# Reading an antibody interface on a DUF1292 protein

One aspartate sits at the start of an acidic helix, surrounded by positive side chains from both chains of an antibody Fv. It belongs to the target, a DUF1292 domain-containing protein from Peptoniphilaceae, whose binding site runs along that helix and onto nearby strands and loops.

Target sequence: MQRQLFYDEDGNAVEFIVKAKFSINEIDYVAMVPVDDIEPLVYILKIDLDDNGNEILLGIDDDELEEAIEVYEELIKDKLQ

Starting antibody: VH: EVQLVESGGGLVQPGRSLRLSCAASGFTFSDYRMNWVRQAPGKGLEWVSGINKDGTRTSYADSVQGRFTISRDNGKNSLYLQMNSLRAEDTALYFCAKKEFFILNFGGLDVWGQGTMVTVSS VL: QSELTQPRSVSGSPGQSVTISCTGSSSFNPRFLIFHWYQQHPGKAPKLLISGNNNRQSGVPDRFSGSKSGNTASLTISGLQAEDEADYYCQSRNYKKKARVFGTGTDVTVL

Folding the sequences together gives this model.
Amino acid sequence: MQRQLFYDEDGNAVEFIVKAKFSINEIDYVAMVPVDDIEPLVYILKIDLDDNGNEILLGIDDDELEEAIEVYEELIKDKLQ
Amino acid sequence: EVQLVESGGGLVQPGRSLRLSCAASGFTFSDYRMNWVRQAPGKGLEWVSGINKDGTRTSYADSVQGRFTISRDNGKNSLYLQMNSLRAEDTALYFCAKKEFFILNFGGLDVWGQGTMVTVSS
Amino acid sequence: QSELTQPRSVSGSPGQSVTISCTGSSSFNPRFLIFHWYQQHPGKAPKLLISGNNNRQSGVPDRFSGSKSGNTASLTISGLQAEDEADYYCQSRNYKKKARVFGTGTDVTVL
């Protein structure tokens, strides 16, 4: 179970569980949920590289998110089988 | 500091066309998704159209699909709405609105203009 | 049939709390359902109060709070003040229709 750490606007660490990684048209995405949430929202972010070649996570626009949700839902459907 | 100013509203007859403009200032316009939202007199808010930051993707409410075209010119910090085949039910105050960026979720519309009035009447 | 339904009106006395509900239709997936809240005074443009269900915008008093459970969002105004008399709209995105959707709107009256 892959984990990812983020910091909220107050500087508190929030830990996420990676649910899926996938690509759309050579762009890589990660879907993740907060660790301790009973009804967690699923968050989808774009994976990119910084100037040093390190992976960073970027927010995505609404219509890109809509496409990513459709792909994620299909992946989760397969995993439940 | 951050400002959106709509223009181009007016009185037009049904079946005619009108083009709205929205001038942006005080922020990097090309970094943000933009939207048109309208409000008929005495009624609630209705989202009309949205466009992504580089203009390659657009979306429309069912009520305007095929009649309205959203566009942007990032070189002029301007957003546009071409409204064709206007109907009486398009009568409304039209707002230009900027989407906030929120890394973990869908964002809200954080900056609004004052609106430009469109009246479609015989 | 609005996709986001709010009560037509809510009222309270100064200092009391009021809560405005916003209920999404069954077409929304709760895992991706996020609500924003707007305040609109007469003759003015809407103002974003809460984004992302519970994130208060800069300059918004802490008496405004948002929450969500399943397909229902709530905006609570605690310690109601006269200037809170306005229309309030929720808003979300229907990703299947690729559209932003506003709620039906709620008129808040301070008695």

The aspartate is target D62. Antibody residues carry HC (heavy chain) or LC (light chain), and unprefixed residues belong to the target. Numbering is sequential along each chain, not by an antibody scheme.

Every structure here is a model, and every binding effect is predicted from those models rather than measured. Each round tests one substitution on the template, the best design so far.

## The light chain loops

Q: In CDR-L1, LC N29 hydrogen bonds to E73 on the target helix. What does LC N29->F do?

A: Computed binding goes down sharply, and the template stays. The variant has no reliable modelled pose, but phenylalanine cannot supply that hydrogen bond, and its bulky ring probably sits poorly beside a carboxylate.

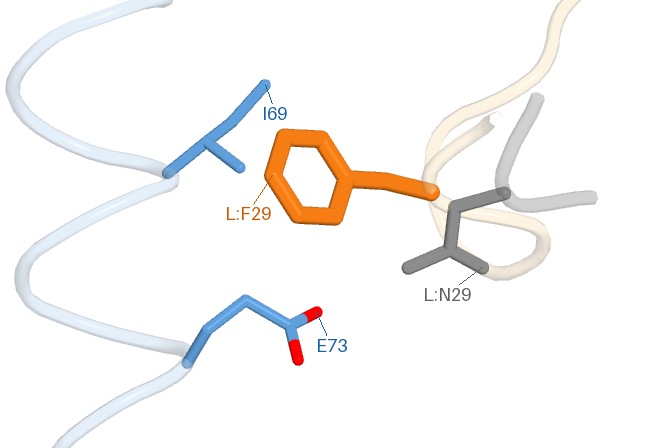
LC N29->F near target I69 and E73, with the old side chain gray, the new one orange and target residues blue. Each close-up shows one of several predicted models, with close polar atoms joined by dashes; the text counts only contacts that most of the models share.

Q: LC K98, in CDR-L3, rests against target E66. How does LC K98->Y fare?

A: It sends computed binding far down and is set aside. The complex cannot be placed with confidence. This stretch of helix is crowded with acids, so losing a positive charge is a plausible cause.

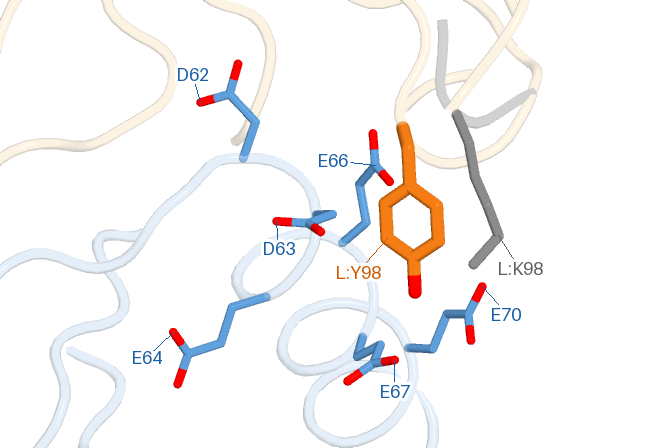
LC K98->Y, laid onto the template's pose, near target D62, D63, E66, E67 and E70.

Q: In the same loop, LC Y95 touches target I69 and E73 and hydrogen bonds to the latter. What happens with LC Y95->W?

A: Computed binding holds about level, so the template keeps tyrosine. Tryptophan gives up E73 and lies against L65, E66 and I69, while HC F106 loses touch with D62 and I69. The new packing may roughly offset those losses.

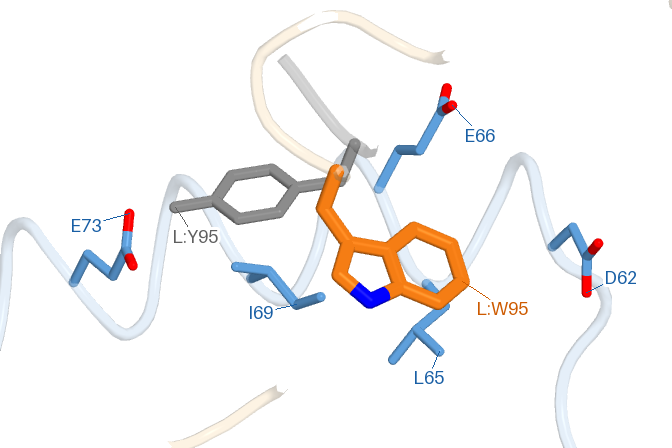
LC Y95->W beside target D62, L65, E66, I69 and E73.

Q: LC R31, in CDR-L1, contacts target P40 and V42, hydrogen bonds to the P40 backbone and pairs its own backbone with that of V42. What follows from LC R31->L?

A: Computed binding goes up, and LC L31 joins the template. The bond to P40 disappears, but the packing and backbone pairing survive. Elsewhere, HC F101 gains contact with D61, and HC F106 leaves D62 and I69. A compact nonpolar side chain probably suits the proline and valine better than a long charged one.

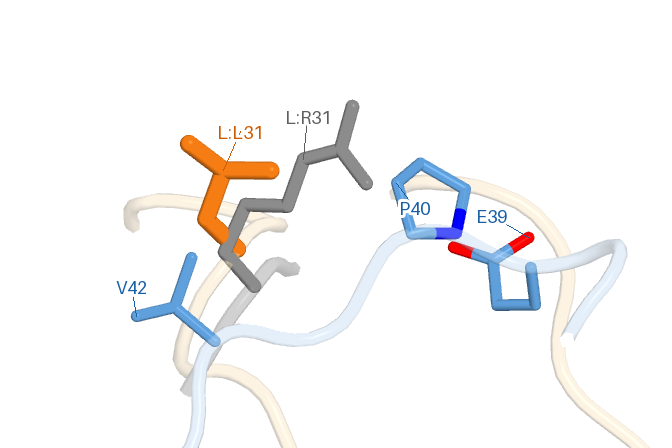
LC R31->L beside target E39, P40 and V42.

## Along the target's strands and loops

Q: HC I103, in CDR-H3, leans on target L58 and G59. What is the effect of HC I103->S?

A: Computed binding goes down, so isoleucine stays. Serine only grazes L45 and G59, HC K99 loses its salt bridges to D61 and D62, and HC F101 leaves G59. The larger hydrophobic side chain may help seat the whole loop.

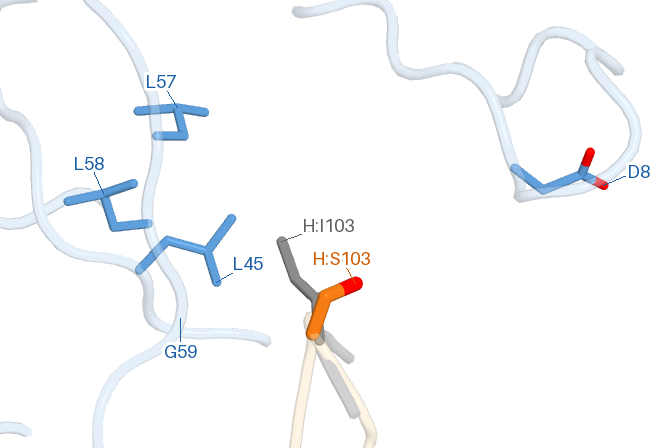
HC I103->S near target L45, L57, L58 and G59.

Q: LC P30, in CDR-L1, only brushes target P40 and L41. How about LC P30->S?

A: The substitution takes computed binding down and is dropped. Serine brushes the same residues, so local contacts do not explain the result, although HC F101 loses I60 and D61. Proline's rigid backbone may help hold CDR-L1 in shape.

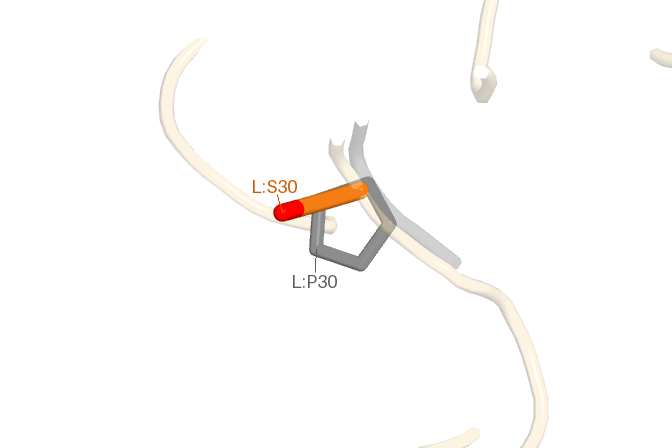
LC P30->S, with no target residue close enough to be drawn.

Q: LC F32 sits between target V42 and I44 on one side and the helix residues I69 and Y72 on the other. What does LC F32->I do?

A: Computed binding goes down steeply, leaving the template unchanged. No dependable pose emerges. Isoleucine is also hydrophobic, but it probably lacks the reach and flat face needed to span this patch.

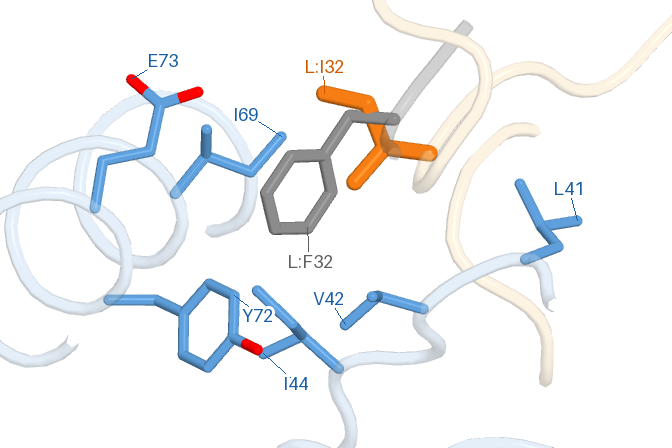
LC F32->I among target V42, I44, I69 and Y72.

Q: HC L104, in CDR-H3, nestles against the target strand residues F16, Y43 and L45. What comes of HC L104->I?

A: Here computed binding goes a long way down, and leucine remains. The pose is too uncertain to read contacts from. Since the two residues are isomers, shape is the likely issue: isoleucine branches next to the backbone, which could spoil the fit or distort the loop.

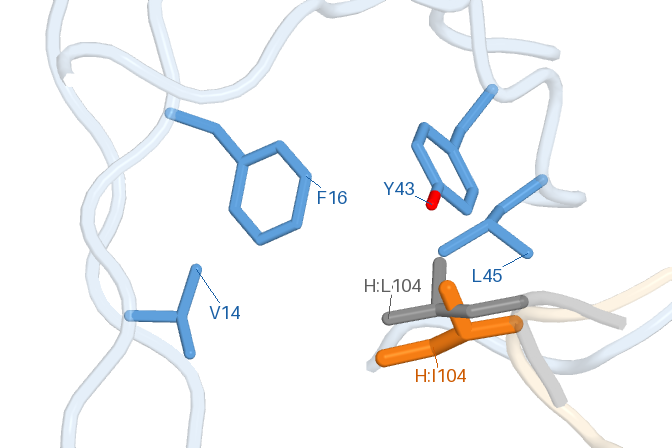
HC L104->I near target V14, F16, Y43 and L45.

## The start of the acidic helix

Q: HC R33, in CDR-H1, lies against target D62 and forms salt bridges with D62 and D63. How does HC R33->Y fare?

A: Computed binding goes down heavily, so the template stands. The model finds no convincing arrangement for the complex. A neutral ring cannot form salt bridges, which probably leaves these aspartates short of a partner.

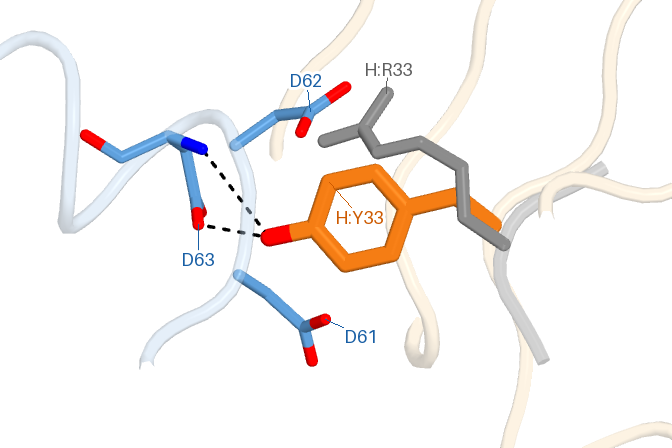
HC R33->Y beside target D61, D62 and D63.

Q: In CDR-H2, HC R57 touches target D63 and makes a salt bridge with E67. What happens with HC R57->Y?

A: Tyrosine brings computed binding down and is not kept. It still touches D63 and adds a hydrogen bond to E66, but the E67 bridge is gone. So are the bridges from HC R33 to D63 and from HC K99 to D61. A neutral hydrogen bond seems a poor trade for charge pairing here.

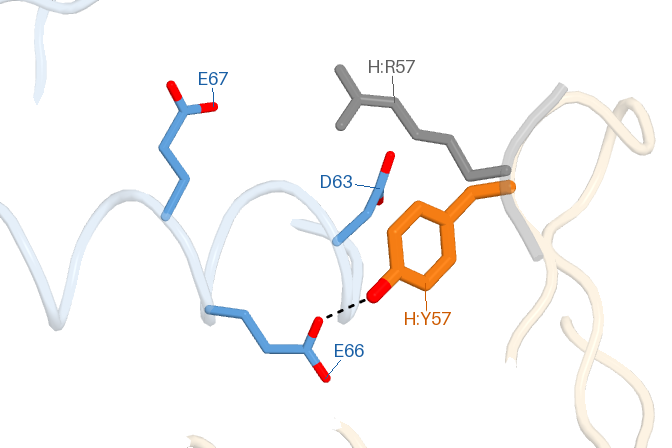
HC R57->Y near target D63, E66 and E67.

Q: What if that arginine, with its D63 contact and E67 bridge, undergoes HC R57->V?

A: Computed binding again goes down, and arginine stays. Valine keeps the D63 contact but offers nothing to E67, and HC F101 loses D61. With both a large and a small neutral residue falling short, the missing charge is the likeliest shared cause.

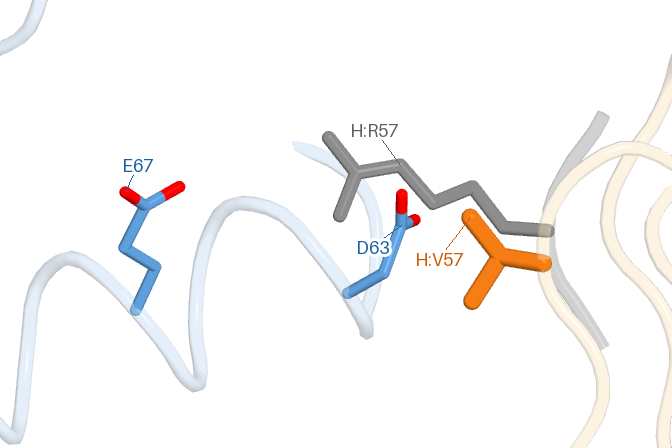
HC R57->V near target D63 and E67.

Q: Back at HC R33, which bridges to target D62 and D63, what does HC R33->K do?

A: Computed binding goes down, though less than with tyrosine, and the template is unchanged. Lysine touches D61 and D62 and keeps the D63 bridge but loses the one to D62. HC K99 also loses its bridge to D61. Charge appears to do part of the job, while arginine's broad guanidinium group better spans neighboring aspartates.

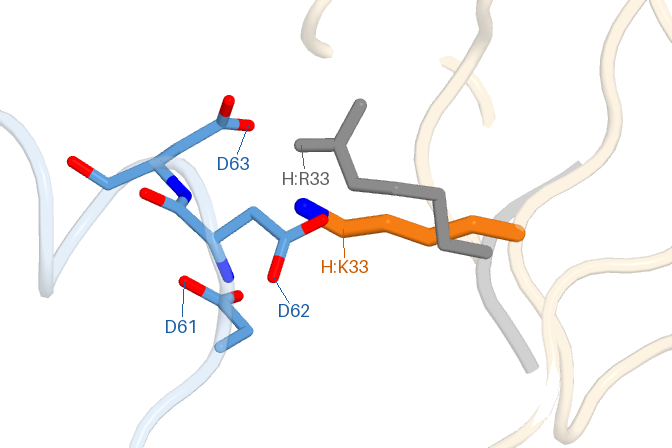
HC R33->K beside target D61, D62 and D63.

## CDR-H3 and CDR-L3

Q: In the current template, HC F106 of CDR-H3 rests on target L65. What is the effect of HC F106->T?

A: Computed binding goes up, making this variant the template. Threonine makes only glancing contact with Y43, while HC F102 now meets E9. These contacts do not clearly explain the gain. Removing a bulky ring may let the loop settle more comfortably.

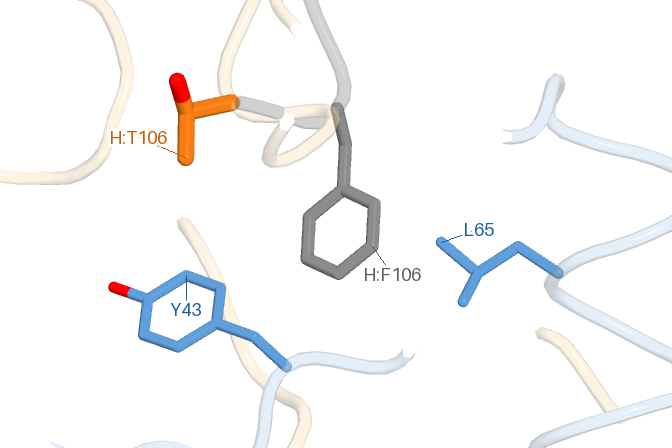
HC F106->T near target Y43 and L65.

Q: HC F102 now lies against E9, in a target loop. How does HC F102->V fare?

A: With valine, computed binding goes up, and the substitution is carried forward. The new side chain scarcely reaches E9, and HC F101 loses G59, so no added contact accounts for the result. Perhaps a large nonpolar ring beside a carboxylate costs more than it contributes.

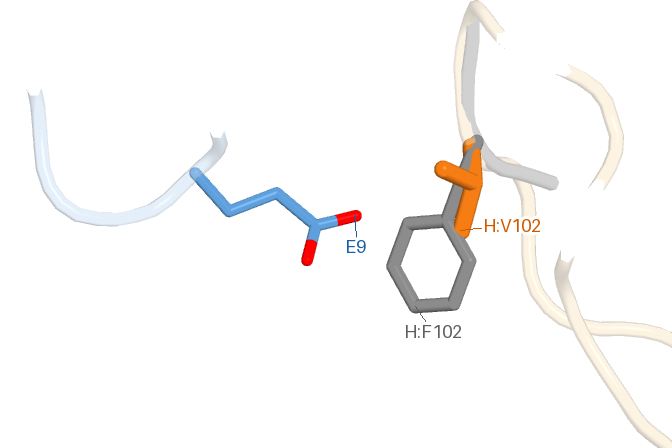
HC F102->V near target E9.

Q: HC N105 hydrogen bonds to target D62 and the backbone of I60, and also touches L65. What follows from HC N105->M?

A: Computed binding goes far down, so asparagine stays. Methionine lies against Y43 instead, without those hydrogen bonds, and HC L104 loses L45. Gains elsewhere, including a bridge from LC R93 to E66, do not compensate. The short polar amide probably pins CDR-H3 to the start of the helix.

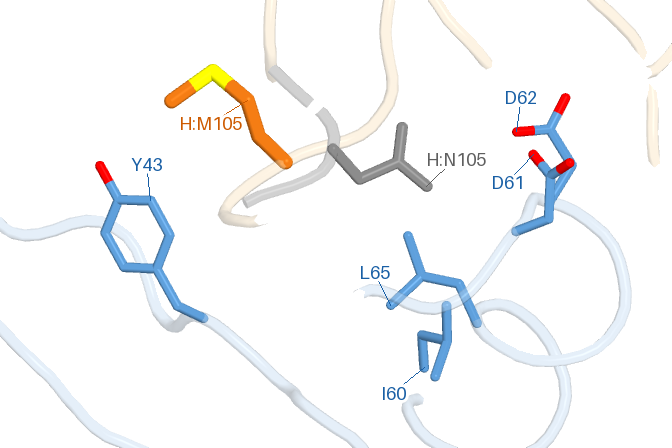
HC N105->M among target Y43, I60, D61, D62 and L65.

Q: In this template, LC Y95 contacts target E66 and I69. What does LC Y95->L do?

A: It moves computed binding down, and tyrosine is retained. Leucine touches D62, L65 and E66 but misses I69. HC K99 also loses its D62 bridge, and LC K98 leaves E66. Tryptophan, which reaches I69, is tolerated in the starting design, so this position may prefer a large aromatic side chain.

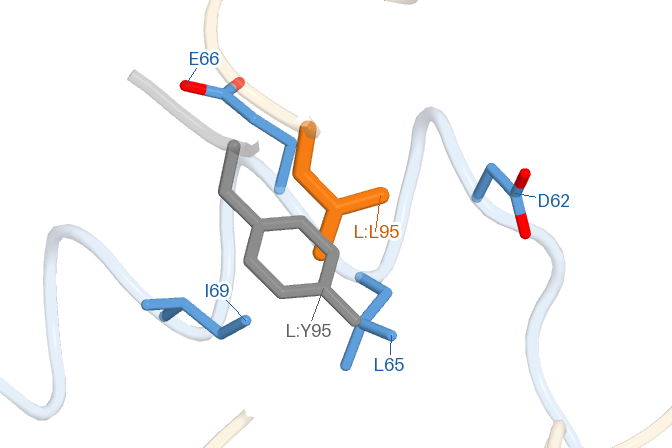
LC Y95->L beside target D62, L65, E66 and I69.

## The whole interface

The best design of the series combines LC R31->L, HC F106->T and HC F102->V. Its computed binding is far above that of the start, and its modelled interface is moderately confident.

Final antibody: VH: EVQLVESGGGLVQPGRSLRLSCAASGFTFSDYRMNWVRQAPGKGLEWVSGINKDGTRTSYADSVQGRFTISRDNGKNSLYLQMNSLRAEDTALYFCAKKEFVILNTGGLDVWGQGTMVTVSS VL: QSELTQPRSVSGSPGQSVTISCTGSSSFNPLFLIFHWYQQHPGKAPKLLISGNNNRQSGVPDRFSGSKSGNTASLTISGLQAEDEADYYCQSRNYKKKARVFGTGTDVTVL

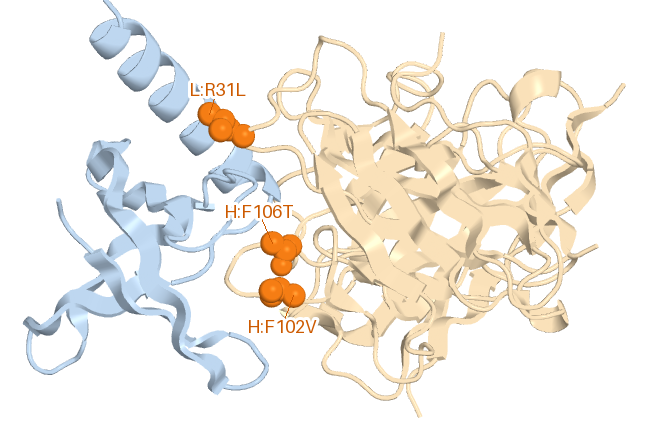
The final complex, with the target pale blue, the antibody pale orange and the side chains that differ from the start as orange spheres.

Along the acidic helix, the predictions favor positive charge: arginine at HC 33 for target D62 and D63, arginine at HC 57 for E67, and lysine at LC 98 beside E66. HC K99, LC R93 and LC R100 also pair with D62 in the final model, though no round tests them. Short polar amides are favored at HC N105, facing I60 and D62, and at LC N29, facing E73.

On the nonpolar patches, the predictions favor particular shapes. LC F32 spans strand and helix, an aromatic ring at LC 95 reaches I69, and LC L31 covers P40 and V42. HC L104 lies on Y43 and L45, and in the final model both it and HC I103 touch F6. Proline is preferred over serine at LC 30, and the smaller valine and threonine over phenylalanine at HC 102 and HC 106, respectively.

The changes to avoid, by these predictions, are neutralizing the charges that face the helix, replacing the hydrogen bonding asparagines with nonpolar residues, and treating similar side chains as interchangeable where the fit is close.